Edits to a minibinder for a tRNA ligase C-terminal domain protein

The starting design was a 70-residue minibinder, set against a His/Gly/Thr/Pro-type tRNA ligase C-terminal domain-containing protein from Cocleimonas. All structures and binding effects described here were computed, and none was measured.

Target sequence, possibly one domain of the protein: MYLSQSNIDELREKVEHGGGFQIALVPMQSETFLNVKLATDQLYQDLINEGLTVLVDDRKQKPQNKFEVIAFLKIHHRVVISSRSISAKVYEYKDLKTDEFEKIPQTSVVEFLKKRVFDAHNN

Starting binder: SIVEEKYDEIVELTEELFGKIDVRDYSDFELDYILLSYLSENGIEIEHEYMDELVDIKDDVLEEHLKENN

Predicted starting complex, target first:
Amino acid sequence: MYLSQSNIDELREKVEHGGGFQIALVPMQSETFLNVKLATDQLYQDLINEGLTVLVDDRKQKPQNKFEVIAFLKIHHRVVISSRSISAKVYEYKDLKTDEFEKIPQTSVVEFLKKRVFDAHNN
Amino acid sequence: SIVEEKYDEIVELTEELFGKIDVRDYSDFELDYILLSYLSENGIEIEHEYMDELVDIKDDVLEEHLKENN
């Protein structure tokens, strides 16, 4: 699901009733950089094809405003996509329960996220 | 470059930003984009070709910030 400013309160209600999101994708400057937009859209499609519930915040907003909404929606797994991370062939993951960061290779990010969501679900 | 022309302003704004946020909450790449957004709010637009110069300034300011606050 791609976030809009008009649906944030509706999504919070969904979270309160057990219908939240497992993963948040946060592209940086995707309105300016086509590679960021395409990488974000491809990762989104790959994750939903694996049965994960995913929110994308591709709004033209400062990074901290996007991070605040993700916390407001109680999402535990955050992935940041940027031109810098794409050049380094990684995505930037944060576990919002433990505050731990990890740079995940682009080639393994889907399997990494599946495992993290599976492990959190069984715990 | 705008980074050379506005070097002192960029250093000051970077120091100001790092005093307003907890830099440990963010990765190094995330801090780059947070800084870029903060500079834009303050009227300094950094073109992509100068991003490496900006990152060098950010890394220097971050290193000094961490020494002073650890």

The binder met the target mainly through its second helix and the preceding loop. In that loop, D25 and S27 reached the target's strand residues K94 and E92. Along the helix, F29, Y33 and I34 lay against the target, while the acidic D28, E30, D32 and E41 paired with its K103, R78, R84 and K62, respectively. Farther along the binder, H48 touched the target's F33, and V55, in the third helix, rested on R84. Each mutant was made from, and compared with, the best design so far, called the current lead.

1. S27→D left predicted binding about the same. The loop serine had hydrogen-bonded to the target's E92 and lain against F101, whereas aspartate formed a salt bridge with K94. The binder's D25 lost its backbone hydrogen bond to K94, and D28 its pairing with K103, but Y26, F29 and E30 made new contacts. Gains and losses seemed to cancel, and the edit was not kept.

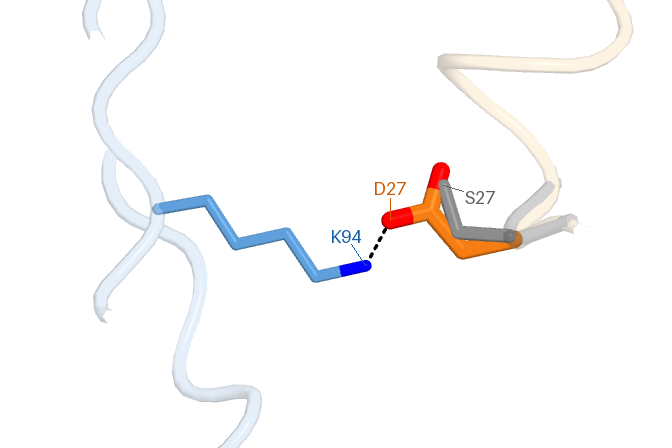
S27→D near the target's K94, with the old binder laid onto the new pose, the old side chain gray, the new one orange and target residues blue. Each close-up shows one of several predicted models, with close polar atoms joined by dashes; the discussion ignores those that don't recur across predictions.

2. With Y33→N and H48→E together, the mutant was expected to be a much weaker binder. Tyrosine had spanned the target's M28, Q29, S82 and R84 and hydrogen-bonded to the R84 backbone, while the shorter asparagine reached only M28. Glutamate merely grazed the target's F33, where histidine had sat. Losing the tyrosine's broad footprint was a plausible cause, though the edits could not be separated.

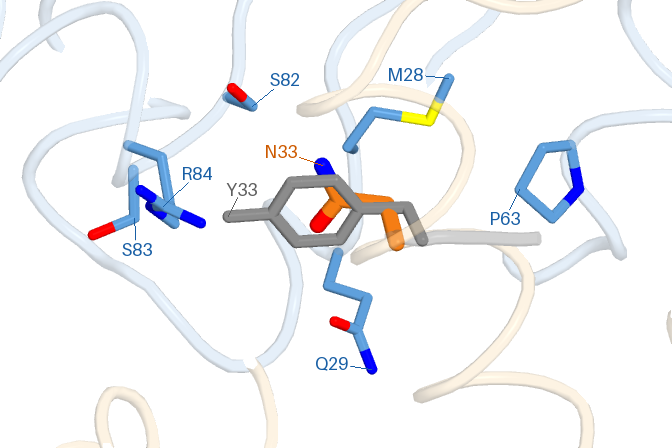
Y33→N with the target's M28, Q29, S82 and R84.

3. H48→N alone made no appreciable difference to computed binding. Asparagine rested on the target's F33 just as histidine had, suggesting that this loop contact did not require a ring. The starting design remained the current lead.

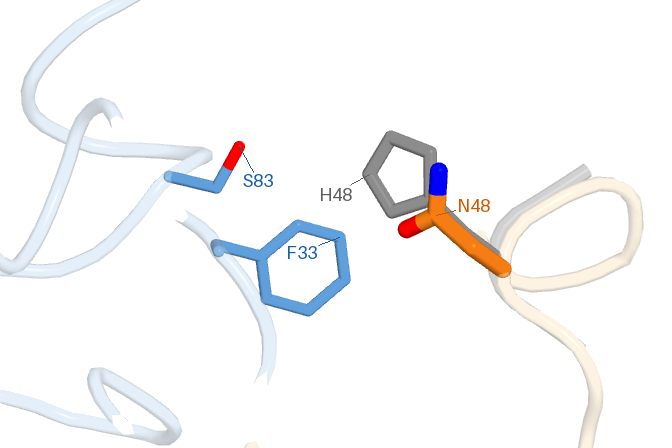
H48→N beside the target's F33 and S83.

4. The edit V55→E was computed to be unfavorable. Glutamate kept valine's contact with the target's R84 and added a salt bridge to it, as did the binder's D52, so the contacts did not explain the result. One possibility was crowding of negative charge around an arginine already paired with the binder's D32.

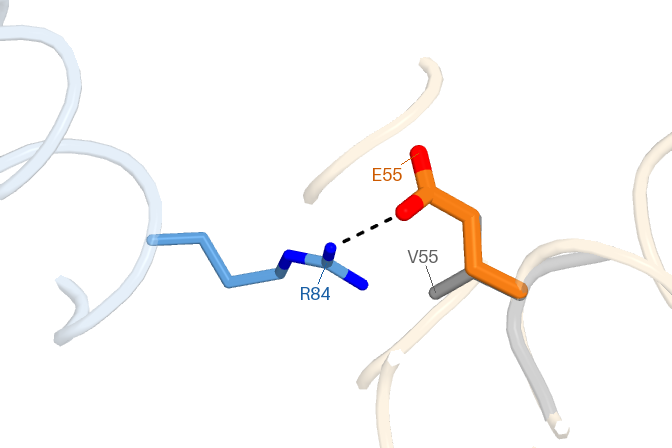
V55→E beside the target's R84.

5. Y33→R gave a mutant expected to be a far weaker binder. It could not be placed reliably on the target, so no new contacts could be assigned. A flexible, positively charged chain was probably a poor substitute for a flat ring lying between the target's M28 and its likewise positive R84.

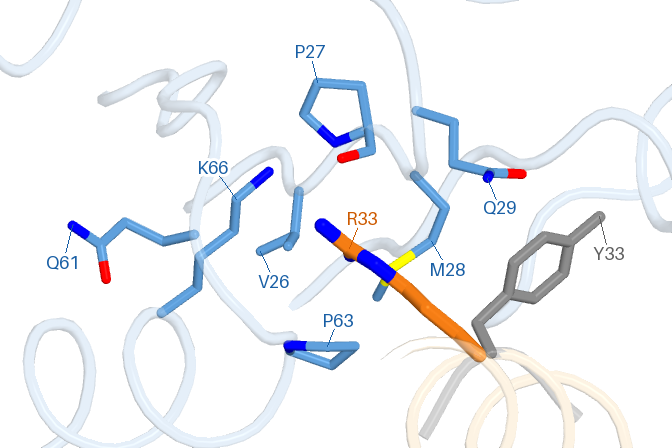
Y33→R laid onto the earlier design's pose, near the target's P27, M28, Q29 and P63.

6. Predicted binding was essentially unchanged by N70→Q. Neither amide made lasting contact with the target from the binder's last position, so the extra length presumably had nothing to act on. The edit was dropped.

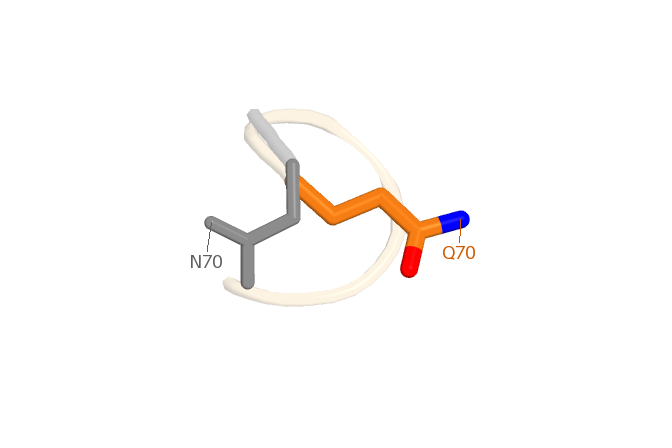
N70→Q, with no target residue close enough to be drawn.

7. Reversing a charge with E30→R was computed to be strongly unfavorable. Glutamate had lain against the target's F67 and V80 and formed a salt bridge with R78, despite the nearby negative E92. The mutant's placement was too uncertain to interpret, but arginine would have faced R78 with a like charge, which probably outweighed any attraction to E92.

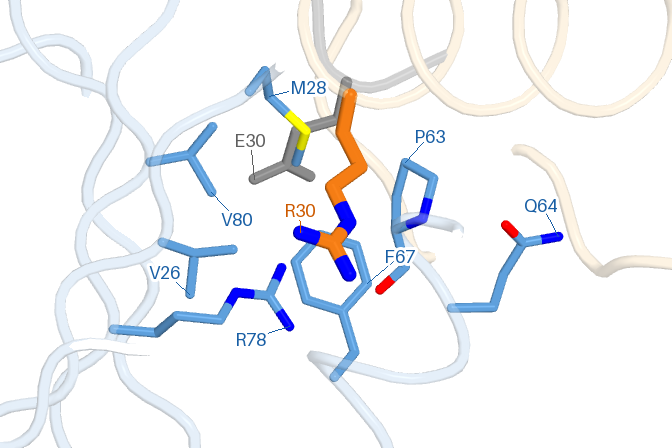
E30→R laid onto the earlier design's pose, near the target's F67, R78 and V80.

8. The D28→P mutant was expected to be a weaker binder. At the start of the second helix, aspartate had paired with the target's K103 while sitting near the like-charged E92. Proline made no persistent contact, and the binder's F29 also left K103, although S37 gained contact with K62. In this setting, proline seemed to give up an interaction without adequately replacing it.

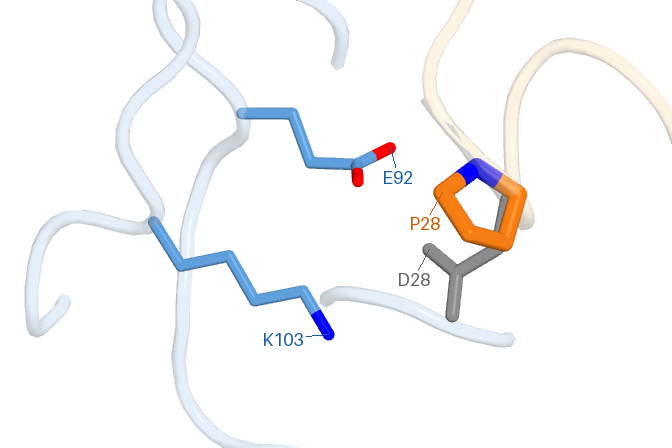
D28→P with the target's E92 and K103.

9. For F29→Y, computed binding stayed about level. Tyrosine lay against the same target residues as phenylalanine: R84, S85, A88, E92 and K103. The shared ring apparently did the work, with the hydroxyl tolerated but adding nothing evident. The current lead kept phenylalanine.

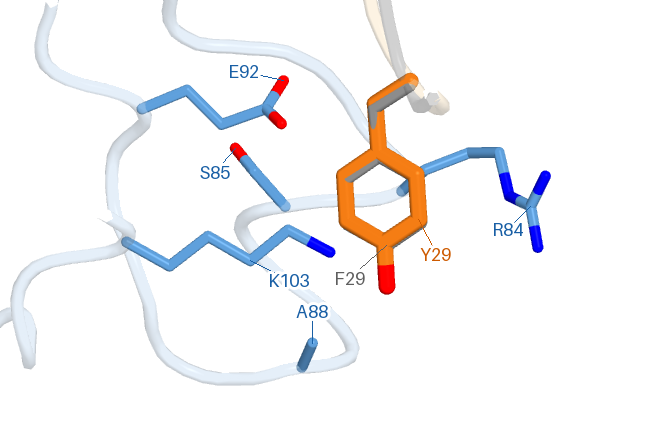
F29→Y among the target's R84, S85, A88, E92 and K103.

10. Together, D32→E and Y33→F were computed to be highly unfavorable. Glutamate preserved the salt bridge to the target's R84, and phenylalanine preserved tyrosine's packing. However, the hydrogen bond to the R84 backbone vanished, and the binder's V55 lost contact with that residue. This suggested a role for the tyrosine hydroxyl, although the longer acid at position 32 may also have contributed.

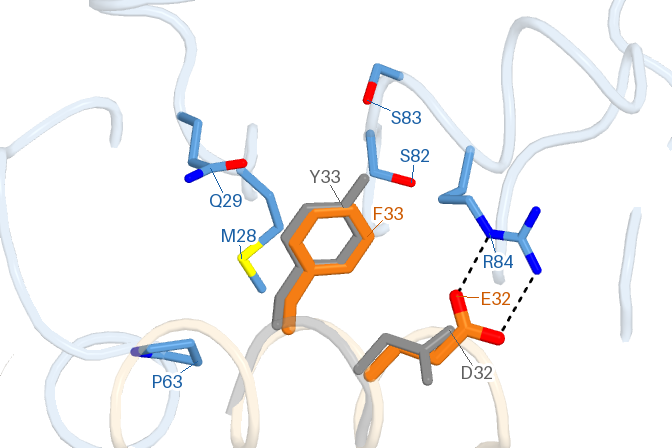
Y33→F and D32→E, with the target's M28, Q29, S82 and R84.

11. A much weaker binder was expected from F29→Q. Glutamine left the patch around the target's R84, S85 and A88 and touched F101 instead, while the binder's D28 lost its salt bridge to K103. Since tyrosine had been tolerated here, the likely problem was losing the broad aromatic surface.

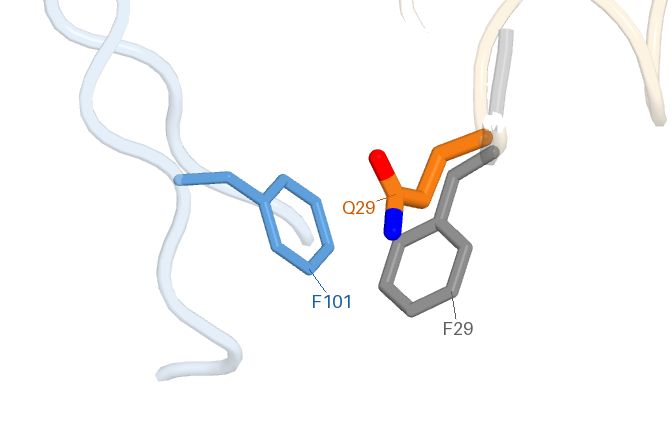
F29→Q near the target's F101, with the old binder laid onto the new pose.

12. Y26→V was computed to be unfavorable. From the binder's loop, tyrosine had leaned on the target's F67, whereas valine only brushed F67 and F101. Hydrophobic character alone seemed insufficient, probably because the short, branched side chain lacked the ring's reach.

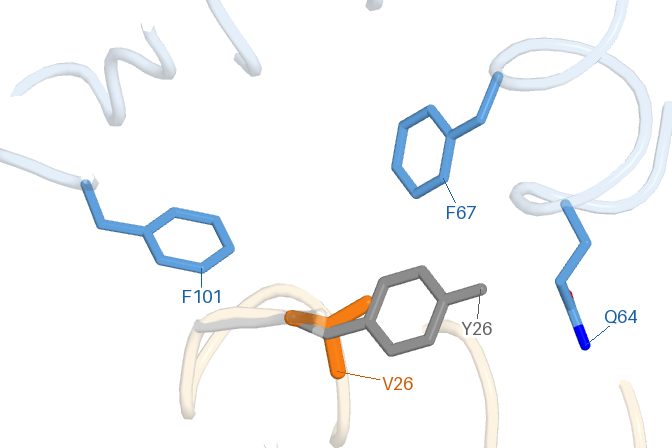
Y26→V with the target's Q64, F67 and F101.

13. Combining D28→P with E30→D produced a mutant expected to be a far weaker binder. Proline again found no stable partner. Aspartate kept the target's R78 and F67 and gained a salt bridge to K94, but no longer reached V80. The binder shifted, and despite some new contacts, S27 lost its hydrogen bond to the target's E92 and F29 left S85 and A88. The predicted loss exceeded that of proline alone, suggesting that the shorter acid fitted poorly, at least in this pairing.

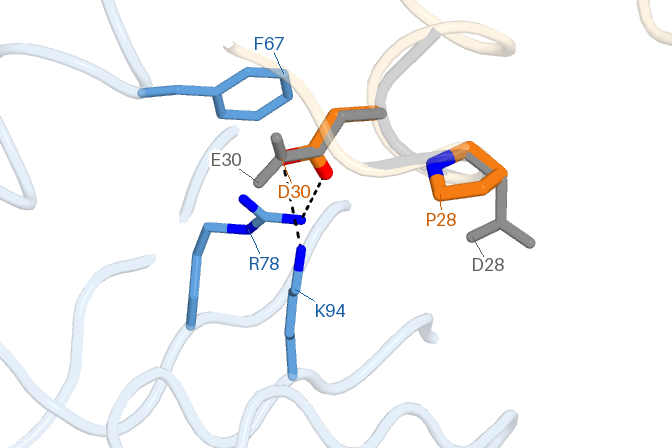
E30→D and D28→P near the target's F67, R78 and K94, with the old binder laid onto the new pose.

14. The pair S27→A and Y33→I was computed to be very unfavorable. Alanine gave up serine's contacts with the target's E92 and F101 and only skimmed K94. Isoleucine touched M28 and P63 but lost Q29, S82 and R84, including the backbone hydrogen bond. The binder moved, breaking its D25 and D28 links to the target's K94 and K103. The result resembled those of other mutants lacking Y33, but alanine's share was unknown.

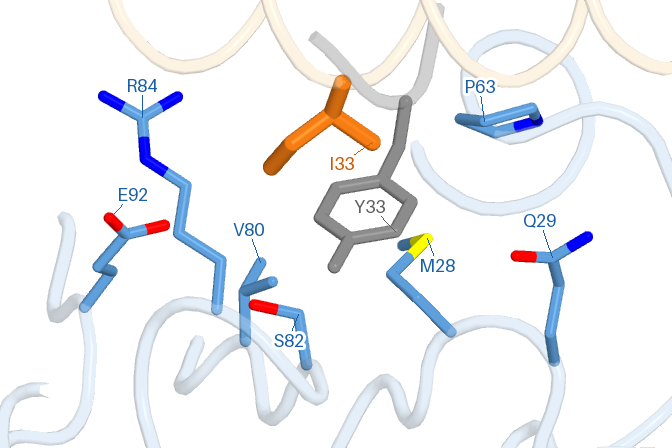
Y33→I with the target's M28, Q29, P63, S82 and R84.

15. With S27→I, the design was expected to be a much weaker binder. No dependable arrangement on the target emerged. Serine and aspartate had both been accommodated, so a bulky, branched, nonpolar side chain may have been hard to fit beside the target's E92 and F101.

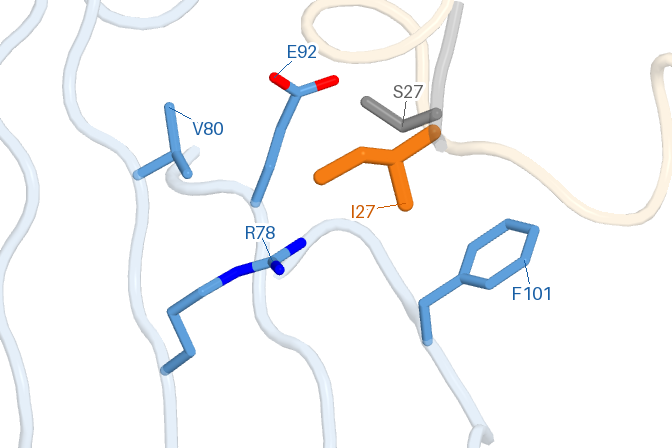
S27→I with the target's R78, V80, E92 and F101.

16. With S27→G, the design was expected to be a stronger binder, and it became the current lead. Glycine lost serine's hydrogen bond and scarcely touched the target's E92 or F101. Instead, the backbone of the binder's D28, F29 and E30 hydrogen-bonded to E92, and the like-charge contact between D28 and E92 disappeared. The first turn of a helix has unpaired backbone NH groups that suit a carboxylate. Removing the side chain apparently let the target's glutamate cap that turn.

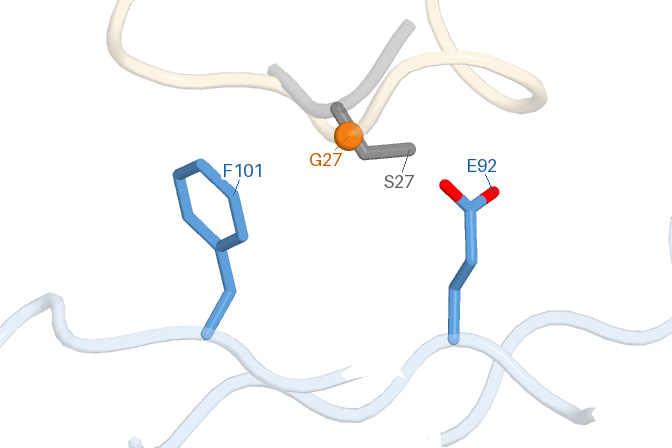
S27→G beside the target's E92 and F101.

17. E41→D, made in the new lead, was computed to be roughly neutral. The shorter acid still formed a salt bridge with the target's K62, so length seemed to matter little at this point on the second helix. The edit was not retained.

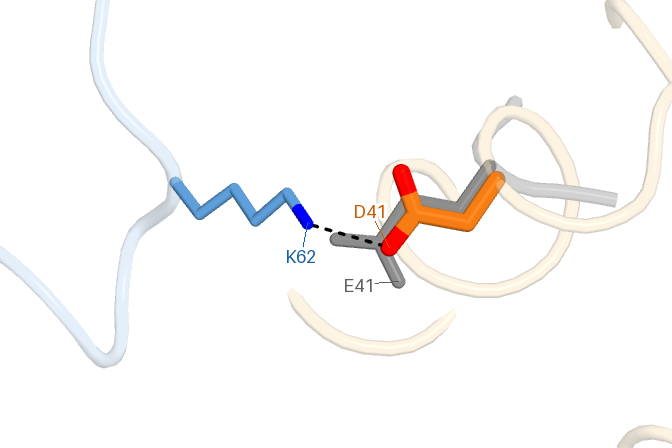
E41→D beside the target's K62.

18. I34→N proved strongly unfavorable in the calculations. Isoleucine had sat against the target's P63 and Q64, which asparagine hardly reached. The binder's D32 and V55 also lost their packing on R84, and F29 its contact with K103. A nonpolar side chain here probably helped seat the whole helix.

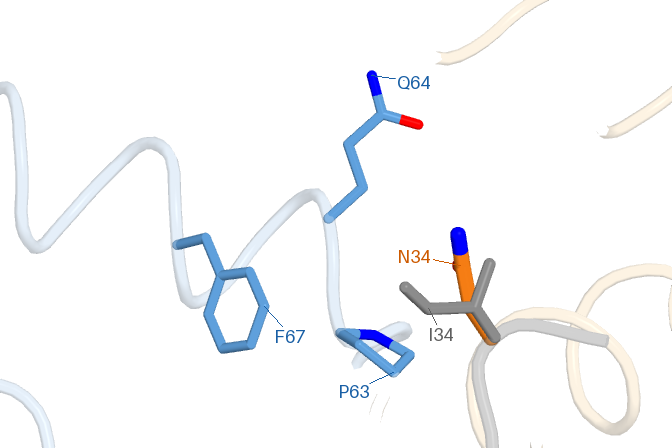
I34→N with the target's P63, Q64 and F67.

19. D28→P and H48→N together were computed to be favorable, and both were carried forward. Proline gave up aspartate's salt bridge to the target's K103 and, lacking a backbone NH, its hydrogen bond to E92, but it now rested against F101. Asparagine kept the contact with the target's F33, while the binder's F29 left K103. In the starting design, proline had lowered predicted binding and asparagine had been neutral. G27 may have positioned the helix so that proline found a partner, though neither edit was tested alone in this background.

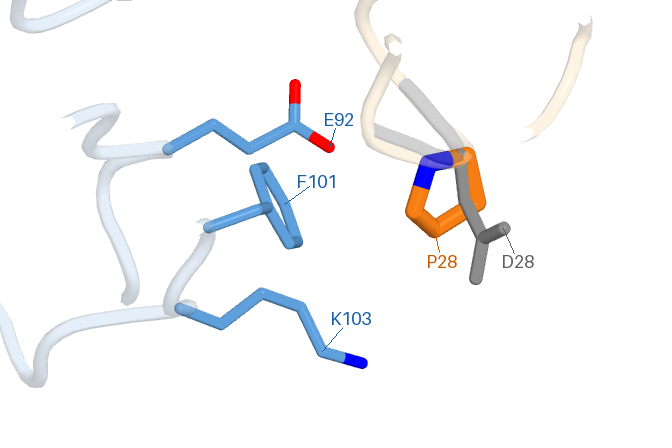
D28→P with the target's E92, F101 and K103.

This last mutant was the best overall, carrying S27→G, D28→P and H48→N. It had a confidently modelled interface and was expected to be a far stronger binder than the starting design.

Final binder: SIVEEKYDEIVELTEELFGKIDVRDYGPFELDYILLSYLSENGIEIENEYMDELVDIKDDVLEEHLKENN

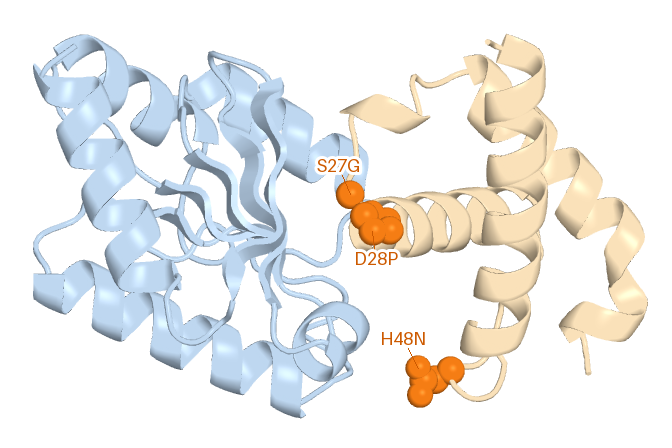
The whole final complex, with the target pale blue, the binder pale orange and side chains that differ from the start as orange spheres.

For this target, the predictions favored an interface carried by the binder's second helix. Position 29 called for an aromatic ring, phenylalanine or tyrosine, against the target's R84, S85 and A88. Position 33 favored tyrosine, which both covered the surface around M28 and hydrogen-bonded to the R84 backbone. Every mutant replacing it fared much worse, although most carried a second edit. Nonpolar I34 suited the target's P63 and Q64, and the ring of Y26 suited its F67.

At the helix's start, the predictions favored glycine at binder position 27, leaving the backbone open to the target's E92. Proline at 28 was favored only in the design that also held G27 and N48. Glutamate at 30 suited the target's R78, and D32 stayed paired with R84. Either acid served at 41 opposite K62, and histidine or asparagine at 48 against the target's F33.

The predictions argued against isoleucine at 27, arginine at 30 or 33, the polar amides tried at 29 and 34, and valine at 26. They also disfavored glutamate in place of V55, where an added salt bridge came with weaker computed binding.